The target is the RNA polymerase sigma-70 region 2 domain-containing protein from Exiguobacterium.

Target sequence: MRTDTELFKQIELKNKQALEALYDRYEKSLYLFLTRMLNDENRVQLTLRQIFQDVWTSPNQYPSIHGYLIKAVKQVRSQREPIH

Starting antibody Fv, numbered sequentially along each chain: VH: QVQLVQSGAEVKKPGSSVKVSCKASGGTSSAYEIHWVRQAPGQGLEWIGRILRTIGITNYNQKFKGRATITADKSTSTAYMELSSLRSEDTAVYYCARYQVLLIDQNVYWGQGTLVTVSS VL: QIQLTQSPSSLSASVGDRVTITCSASSSVRFVYWYQQKPGKAPKAWIYYTSNLESGVPSRFSGSGSGTDYTLTISSLQPEDFATYYCQQDYSSPDTFGGGTKVEIK

Here is the predicted structure of the unmutated complex.
Amino acid sequence: MRTDTELFKQIELKNKQALEALYDRYEKSLYLFLTRMLNDENRVQLTLRQIFQDVWTSPNQYPSIHGYLIKAVKQVRSQREPIH
Amino acid sequence: QVQLVQSGAEVKKPGSSVKVSCKASGGTSSAYEIHWVRQAPGQGLEWIGRILRTIGITNYNQKFKGRATITADKSTSTAYMELSSLRSEDTAVYYCARYQVLLIDQNVYWGQGTLVTVSS
Amino acid sequence: QIQLTQSPSSLSASVGDRVTITCSASSSVRFVYWYQQKPGKAPKAWIYYTSNLESGVPSRFSGSGSGTDYTLTISSLQPEDFATYYCQQDYSSPDTFGGGTKVEIK
């Protein structure tokens, strides 16, 4: 079983199978977490897509998937902030 | 190259059900959603619902709540859409569409469509 | 649910014309998808995330917009571009499509 570090190295080399393996590893946990944060199943799926698009385009931005998740959640929450 | 092949045309009576299949071939990705969209003759596109293939989560257009059921069989790479309590206004071409989660190449693929005719 | 209104519903144009199709959302979306459909055929993915051309789409096509207002532009219409174009949003459930814009030969 390849480690996350190995997968990120292969993604840096534009290996599609490595990105797919990372997605398969985290899809369910990320989906469930995002569902707790968001009220719309379309926005959950869009956020999930954005996380992996960011991994693909900028695989060195964060050392792990958690950084990409935190970034995506902050972006969604700033868009949803109520006017106070 | 990803291809979506749907089951053949069907003629149904009002009150019955239809189950349309959509088999994905080609490609190696599991990171996609299967959406179902229909088009009545001479009309535009109408979203029915979707399934996130790997974990089986489904979402439906409220218009079809209680009548539409979307499922997937990972071992055969086949998704299904069943529509019950058919009416004449359900006459349409039913499409499956694969939305790639991972935007590496083309991100939406469509099946060829399945004509469902509901007539008494 | 978010309504998408396409304008015009149809247009007649000549080869070489510049064509602009609009898609207006009843509330803000982040982006839209565009599809091309020819009679008797399935829709084809054309533009994703507002402005990104799908593989094989000619560079005479472009997309733009934000918020509620989006456009698809064909800089110099070609014979193979006569089709119906649909926009779609997936920002808010349920997914919705525009009513389509039929581009016909003049």

The structures here are computed rather than measured, so read every effect on binding as a prediction.

## Heavy-chain R50, light-chain S93

Heavy-chain R50→S with light-chain S93→N is predicted to bind far worse than the starting design, which remains the parent sequence. The arginine hydrogen-bonds to target N42, Q45 and the backbone of E41, whereas serine only grazes Q45. Light-chain position 93 keeps its backbone hydrogen bond to target D40. Losing the arginine's reach is the likelier cause, although the substitutions are not tested separately.

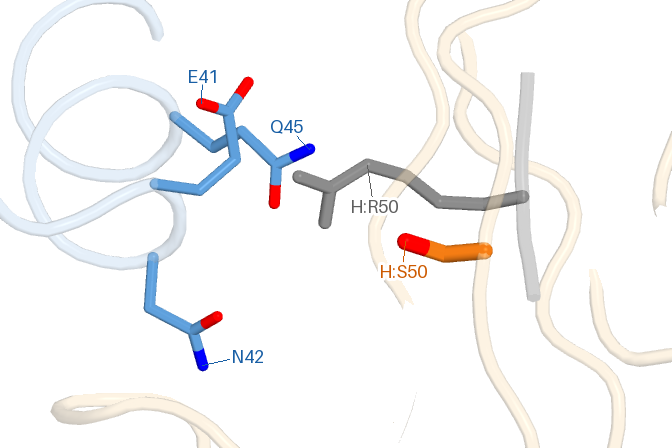
Heavy-chain R50→S beside target E41, N42 and Q45, with the old side chain in gray, the new one in orange and target residues in blue. Throughout, dashed lines are the polar contacts of just the one model drawn; the text follows the consensus of the predictions, so the two can differ.

## Light-chain P94

The light-chain P94→L mutant ranks far lower. Proline hardly meets target N42, and leucine finds no stable contact. The pose nevertheless shifts, and heavy-chain R50, L52 and N59 lose their packing against target Q45, Y31 and E41, respectively. Proline's restricted backbone may hold CDR-L3 in a shape on which the wider interface depends.

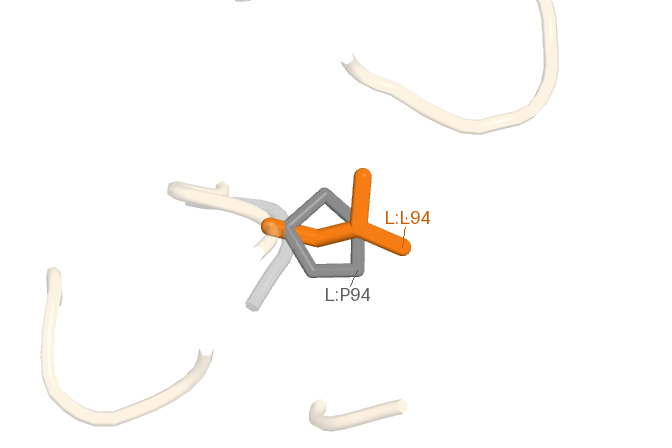
Light-chain P94→L, with the old binder overlaid on the new pose.

## Heavy-chain N59, light-chain Y91

Combining heavy-chain N59→R with light-chain Y91→E is predicted to be strongly deleterious. Arginine adds a salt bridge to target E41 and a hydrogen bond to N42. Glutamate, however, gives up the tyrosine's packing against target R43 and L46, making only a backbone hydrogen bond to N42. Light-chain S92, S93 and D95 also lose hydrogen bonds, so the disruption of CDR-L3 appears to outweigh the new charge pair.

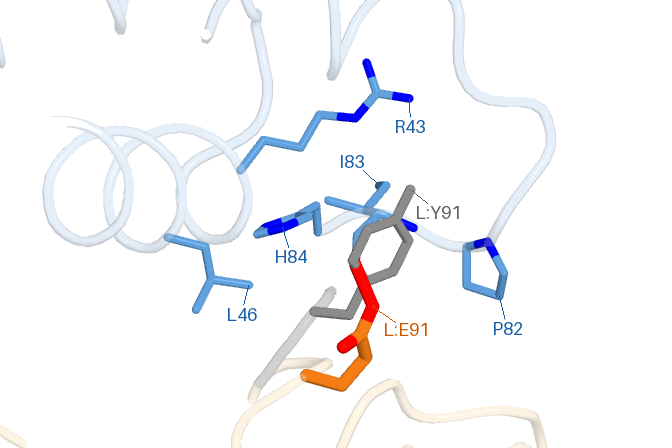
Light-chain Y91→E with target R43, L46, P82, I83 and H84.

## Heavy-chain N59 and Y99

Heavy-chain N59→R and Y99→D together rank far below the parent sequence. Beforehand, the asparagine hydrogen-bonds to target E41 and the tyrosine just brushes target R49. The mutant cannot be placed reliably on the target, so its contacts cannot explain the drop.

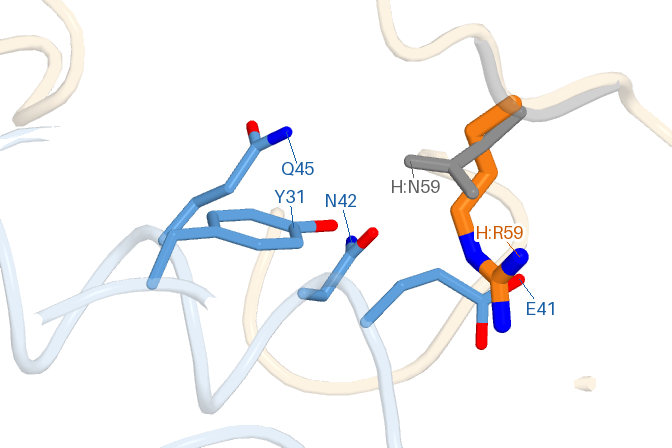
Heavy-chain N59→R overlaid on the earlier design's pose, near target Y31, E41, N42 and Q45.

## Heavy-chain T54, light-chain D90

With heavy-chain T54→S and light-chain D90→S, the Fv is predicted to bind better, and it becomes the parent sequence. Heavy-chain S54 keeps the hydrogen bond to target E27 without threonine's packing. Light-chain S90 loses a salt bridge to target R49 but retains the backbone hydrogen bond to N42. Meanwhile, light-chain R30 gains hydrogen bonds to the target backbone at Q75, V76 and S78. These may more than repay the lost salt bridge, but neither substitution can be credited alone.

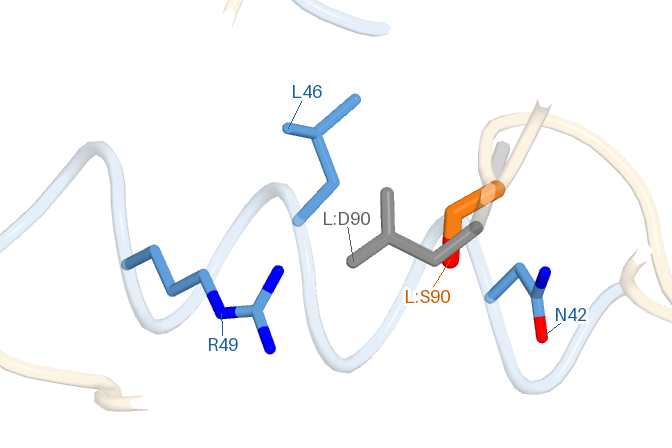
Light-chain D90→S with target N42, L46 and R49.

## Heavy-chain V101, light-chain Y49

Heavy-chain V101→Y plus light-chain Y49→E is predicted to be very harmful. The new tyrosine lies against target Y23 and R49, as valine does. The glutamate exchanges aromatic packing with target I83 and H84 for a salt bridge to target R49, while heavy-chain E33 loses its own bridge to that arginine. The new charge may simply compete for an occupied partner. Light-chain R30 also loses hydrogen bonds to the target backbone.

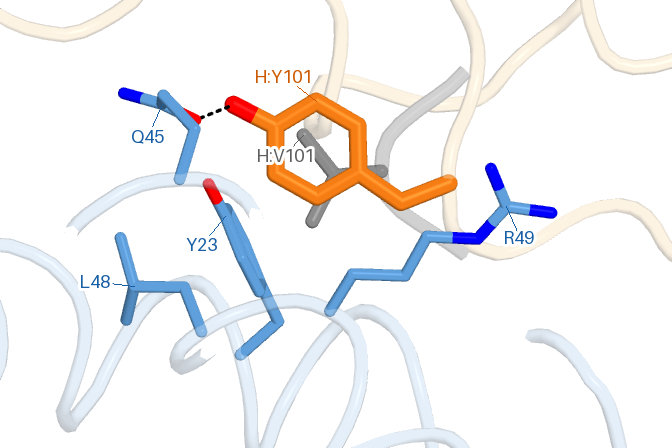
Heavy-chain V101→Y among target Y23, Q45, L48 and R49.

## Light-chain D95

On its own, light-chain D95→Q ranks far lower. Aspartate hydrogen-bonds to target N42, while the longer, neutral glutamine has no lasting target contact. Heavy-chain E33 also loses its packing with target Q45, and light-chain R30 lets go of target Q75 and V76. A short carboxylate seems to suit the geometry around the N42 amide.

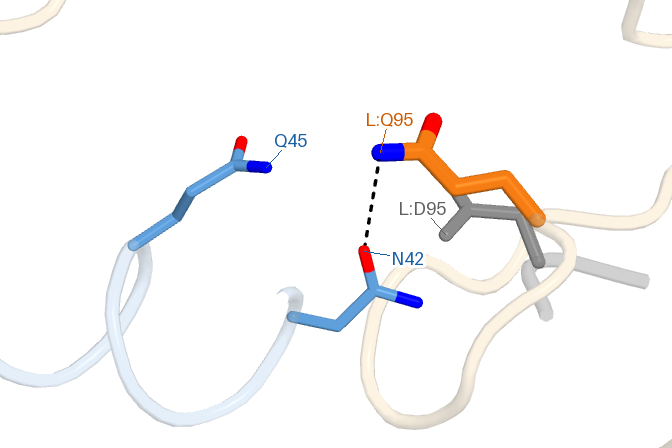
Light-chain D95→Q near target N42 and Q45.

## Light-chain F31 and S92

The mutant carrying light-chain F31→Y and S92→N is predicted to bind much worse. Phenylalanine rests against target L46 and I83, but tyrosine only skims R49 and H84 in a shifted pose. Asparagine also loses the serine's hydrogen bond to target D40. An added hydroxyl may fit poorly beside those nonpolar target side chains, though either substitution could drive the shift.

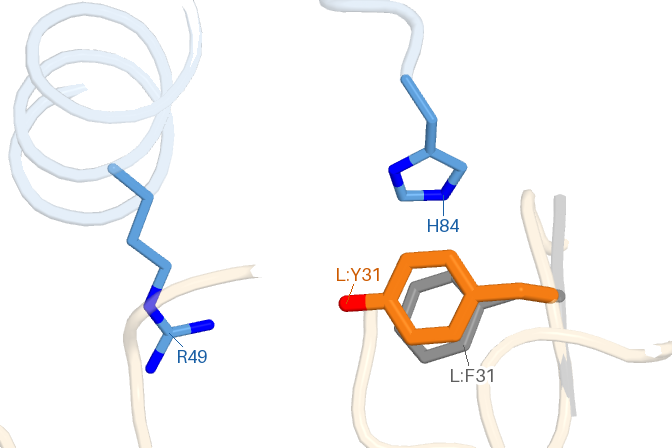
Light-chain F31→Y near target R49 and H84, with the old binder overlaid on the new pose.

## Light-chain R30

Light-chain R30→D is predicted to be deleterious. Arginine donates hydrogen bonds to the target backbone at Q75, V76, S78 and E81, and lies along Q79 and I83. Aspartate cannot act as that donor and instead forms a salt bridge with target R43. Light-chain F31 and Y49 lose contact with target I83 too, suggesting that the arginine helps position the target's C-terminal tail.

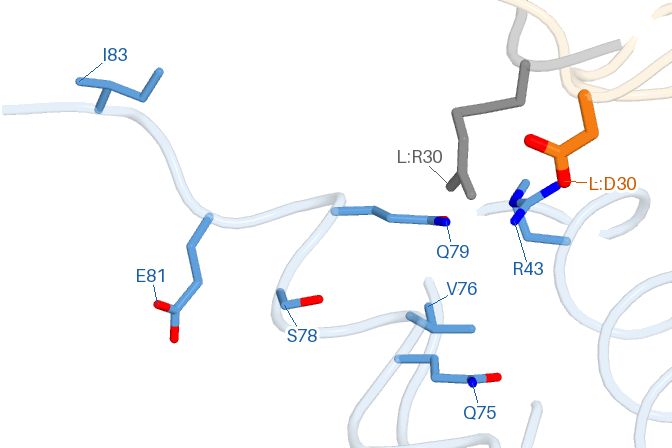
Light-chain R30→D with target R43, Q75, V76, S78, Q79, E81 and I83.

## Light-chain P94 revisited

Light-chain P94→I ranks far below the parent sequence. Proline's faint contact with target N42 disappears, and isoleucine settles on no replacement. The pose moves, adding hydrogen bonds from heavy-chain S29 and S30 to target D24 but costing packing at target Q45 and E41. Since leucine fares similarly, proline's value probably lies in loop conformation.

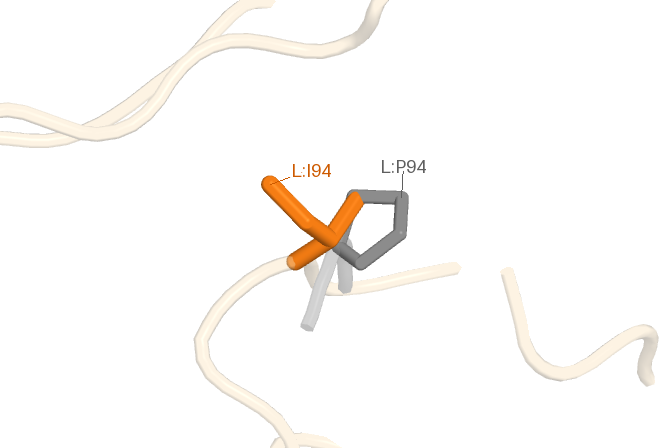
Light-chain P94→I, with the old binder superimposed on the new pose.

## Heavy-chain I55

Heavy-chain I55→L is predicted to be beneficial and is carried forward into the parent sequence. Both isomers nestle against target E27, K28 and Y31, and light-chain S92 loses its hydrogen bond to target D40. The contacts therefore do not explain the gain, although leucine's different branching may fit this helix surface more comfortably.

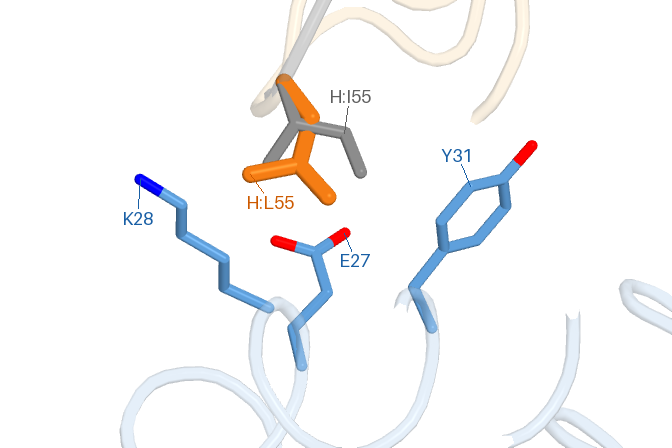
Heavy-chain I55→L against target E27, K28 and Y31.

## Heavy-chain I57, light-chain R30

Pairing heavy-chain I57→M with light-chain R30→S gives a mutant that ranks lower. Methionine preserves isoleucine's contact with target Y31. In this parent sequence the arginine leans on target Q79, whereas serine has no persistent partner, and light-chain Y91 loses its backbone hydrogen bond to target R43. Given the result for light-chain R30→D, removing the arginine is the more plausible cause.

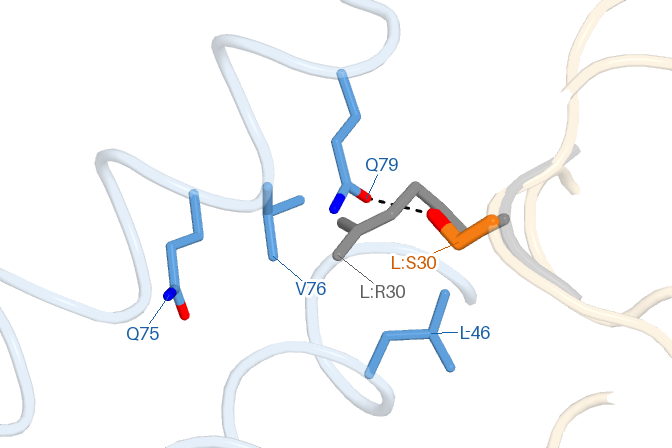
Light-chain R30→S with target L46, Q75, V76 and Q79.

## Heavy-chain N59 and light-chain Y91 revisited

Heavy-chain N59→Q with light-chain Y91→G is predicted to bind far worse. Glutamine stays against target E41 and adds a hydrogen bond to N42. Glycine removes the ring that covers target R43, L46 and Q79, leaving a backbone hydrogen bond to N42. Heavy-chain R50 also ends up near the like-charged target R49. Both mutants lacking this tyrosine point to its importance, but each also changes heavy-chain N59.

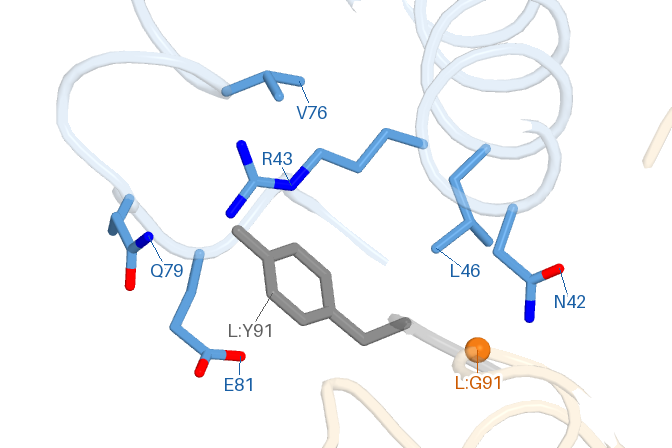
Light-chain Y91→G with target N42, R43, L46, V76, Q79 and E81.

## Heavy-chain L103 and I104

Together, heavy-chain L103→P and I104→L rank higher, and both enter the parent sequence. The old leucine at 103 scarcely reaches target Q53, while proline fits against target L19, Q53 and W56. Position 104 keeps its contacts with target K16, L19 and W56. Elsewhere, heavy-chain T28 gains packing with target K16 as heavy-chain D105 loses its salt bridge to it. Proline may shape CDR-H3 to cover this largely hydrophobic patch, though its effect is not isolated.

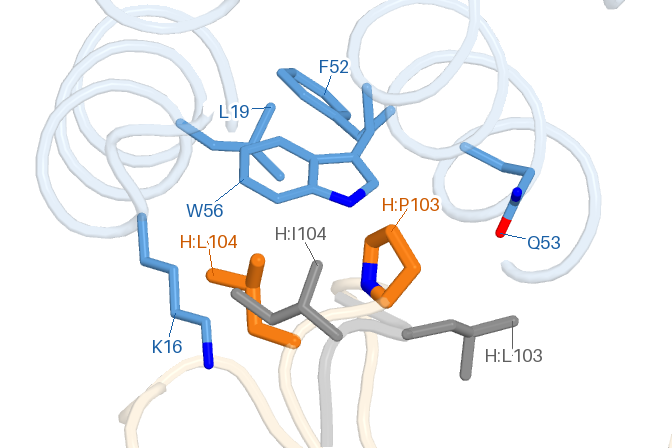
Heavy-chain L103→P and I104→L beside target K16, L19, F52, Q53 and W56.

## Heavy-chain Q100

Heavy-chain Q100→E is predicted to be neutral and is not carried forward. Either side chain makes only glancing contact with target R49, so the added charge yields no salt bridge. Changes elsewhere may cancel out: heavy-chain V101 and P103 gain packing with target R49 and F52, while heavy-chain T28 and S30 lose contacts with target K16 and E20.

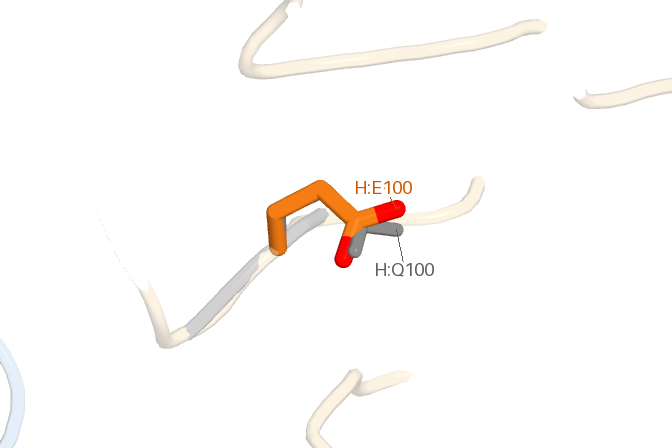
Heavy-chain Q100→E, with no target residue near enough to be drawn.

## Heavy-chain I57, light-chain S90

The combination of heavy-chain I57→L and light-chain S90→K is predicted to be harmful. Leucine still meets target Y31, and lysine keeps the backbone hydrogen bond to target N42. The losses are indirect, with light-chain R30 releasing target E81 and I83, and light-chain F31 also leaving I83. A long, positive side chain might disturb neighboring CDR-L1, but the direct contacts do not identify a cause.

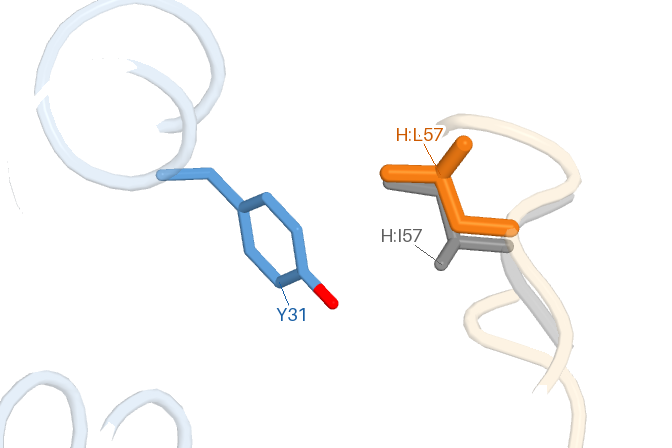
Heavy-chain I57→L beside target Y31.

## Heavy-chain S29 and L102

Heavy-chain S29→Y with L102→W ranks far lower. Where serine hardly reaches target E20, tyrosine spreads across E20, Y23 and D24 and adds hydrogen bonds. Tryptophan, however, only brushes target Y23, abandoning leucine's seat among L19, E20, Y23 and F52. Heavy-chain T28 and S30 lose contacts as well. The indole may be too large for that site, although the tyrosine could share responsibility.

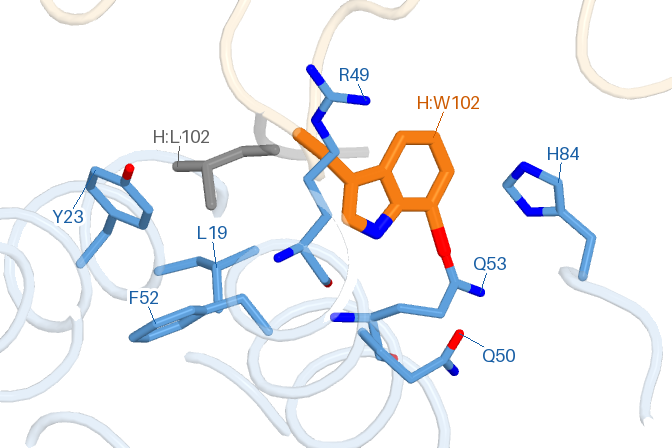
Heavy-chain L102→W with target L19, Y23, R49, Q50, F52, Q53 and H84.

## Heavy-chain N59 and V101

With heavy-chain N59→Y and V101→W, the Fv is predicted to bind much worse. Tyrosine keeps the contact with target E41 and adds a hydrogen bond to Y31. Tryptophan extends valine's contact with target Y23 to Q45, L48 and R49. Yet heavy-chain T28 and S30 lose their hold on target K16 and E20, suggesting that the added bulk is accommodated at the expense of CDR-H1.

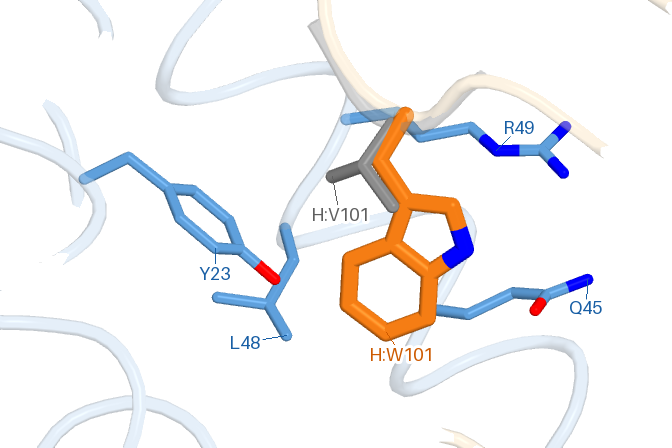
Heavy-chain V101→W among target Y23, Q45, L48 and R49.

## What the predictions favor

The best design carries heavy-chain T54→S, I55→L, L103→P and I104→L, plus light-chain D90→S. It ranks far higher than the starting design, and its interface is modeled with confidence.

Final sequence: VH: QVQLVQSGAEVKKPGSSVKVSCKASGGTSSAYEIHWVRQAPGQGLEWIGRILRSLGITNYNQKFKGRATITADKSTSTAYMELSSLRSEDTAVYYCARYQVLPLDQNVYWGQGTLVTVSS VL: QIQLTQSPSSLSASVGDRVTITCSASSSVRFVYWYQQKPGKAPKAWIYYTSNLESGVPSRFSGSGSGTDYTLTISSLQPEDFATYYCQQSYSSPDTFGGGTKVEIK

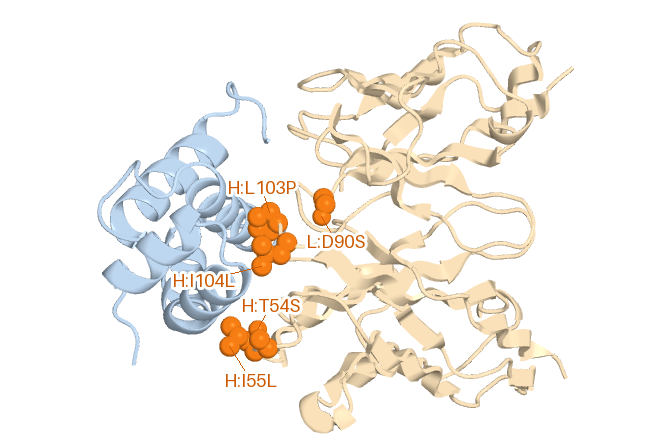
The final complex, with the target in pale blue, the binder in pale orange and side chains that differ from the start as orange spheres.

On the target's helices, the predictions favor modestly sized nonpolar side chains. Heavy-chain V101, L102, P103 and L104 cover the patch formed by target L19, Y23, F52 and W56, while heavy-chain L52, L55 and I57 gather around target Y31. Leucine at heavy-chain 55 is the only gain traced to a single substitution.

Around target D40 to R49, they favor well-placed polar groups. Heavy-chain R50 and light-chain D95 hydrogen-bond to target N42, and heavy-chain E33 pairs with target R49. A small serine suffices at light-chain 90, and light-chain P94 probably maintains the loop's shape. Toward target L46 and the C-terminal tail, the preference is for aromatics at light-chain F31, Y49 and Y91, with the long donor side chain of light-chain R30 reaching the target backbone.

The predictions argue against replacing light-chain P94, D95 or R30, each of which ranks lower when changed alone. With less certainty, because the substitutions come in pairs, they also disfavor large aromatics at heavy-chain 101 and 102, changes to heavy-chain R50 or N59, and replacing the light-chain aromatics. A new salt bridge or a broader contact is unlikely to help here if it displaces interactions elsewhere.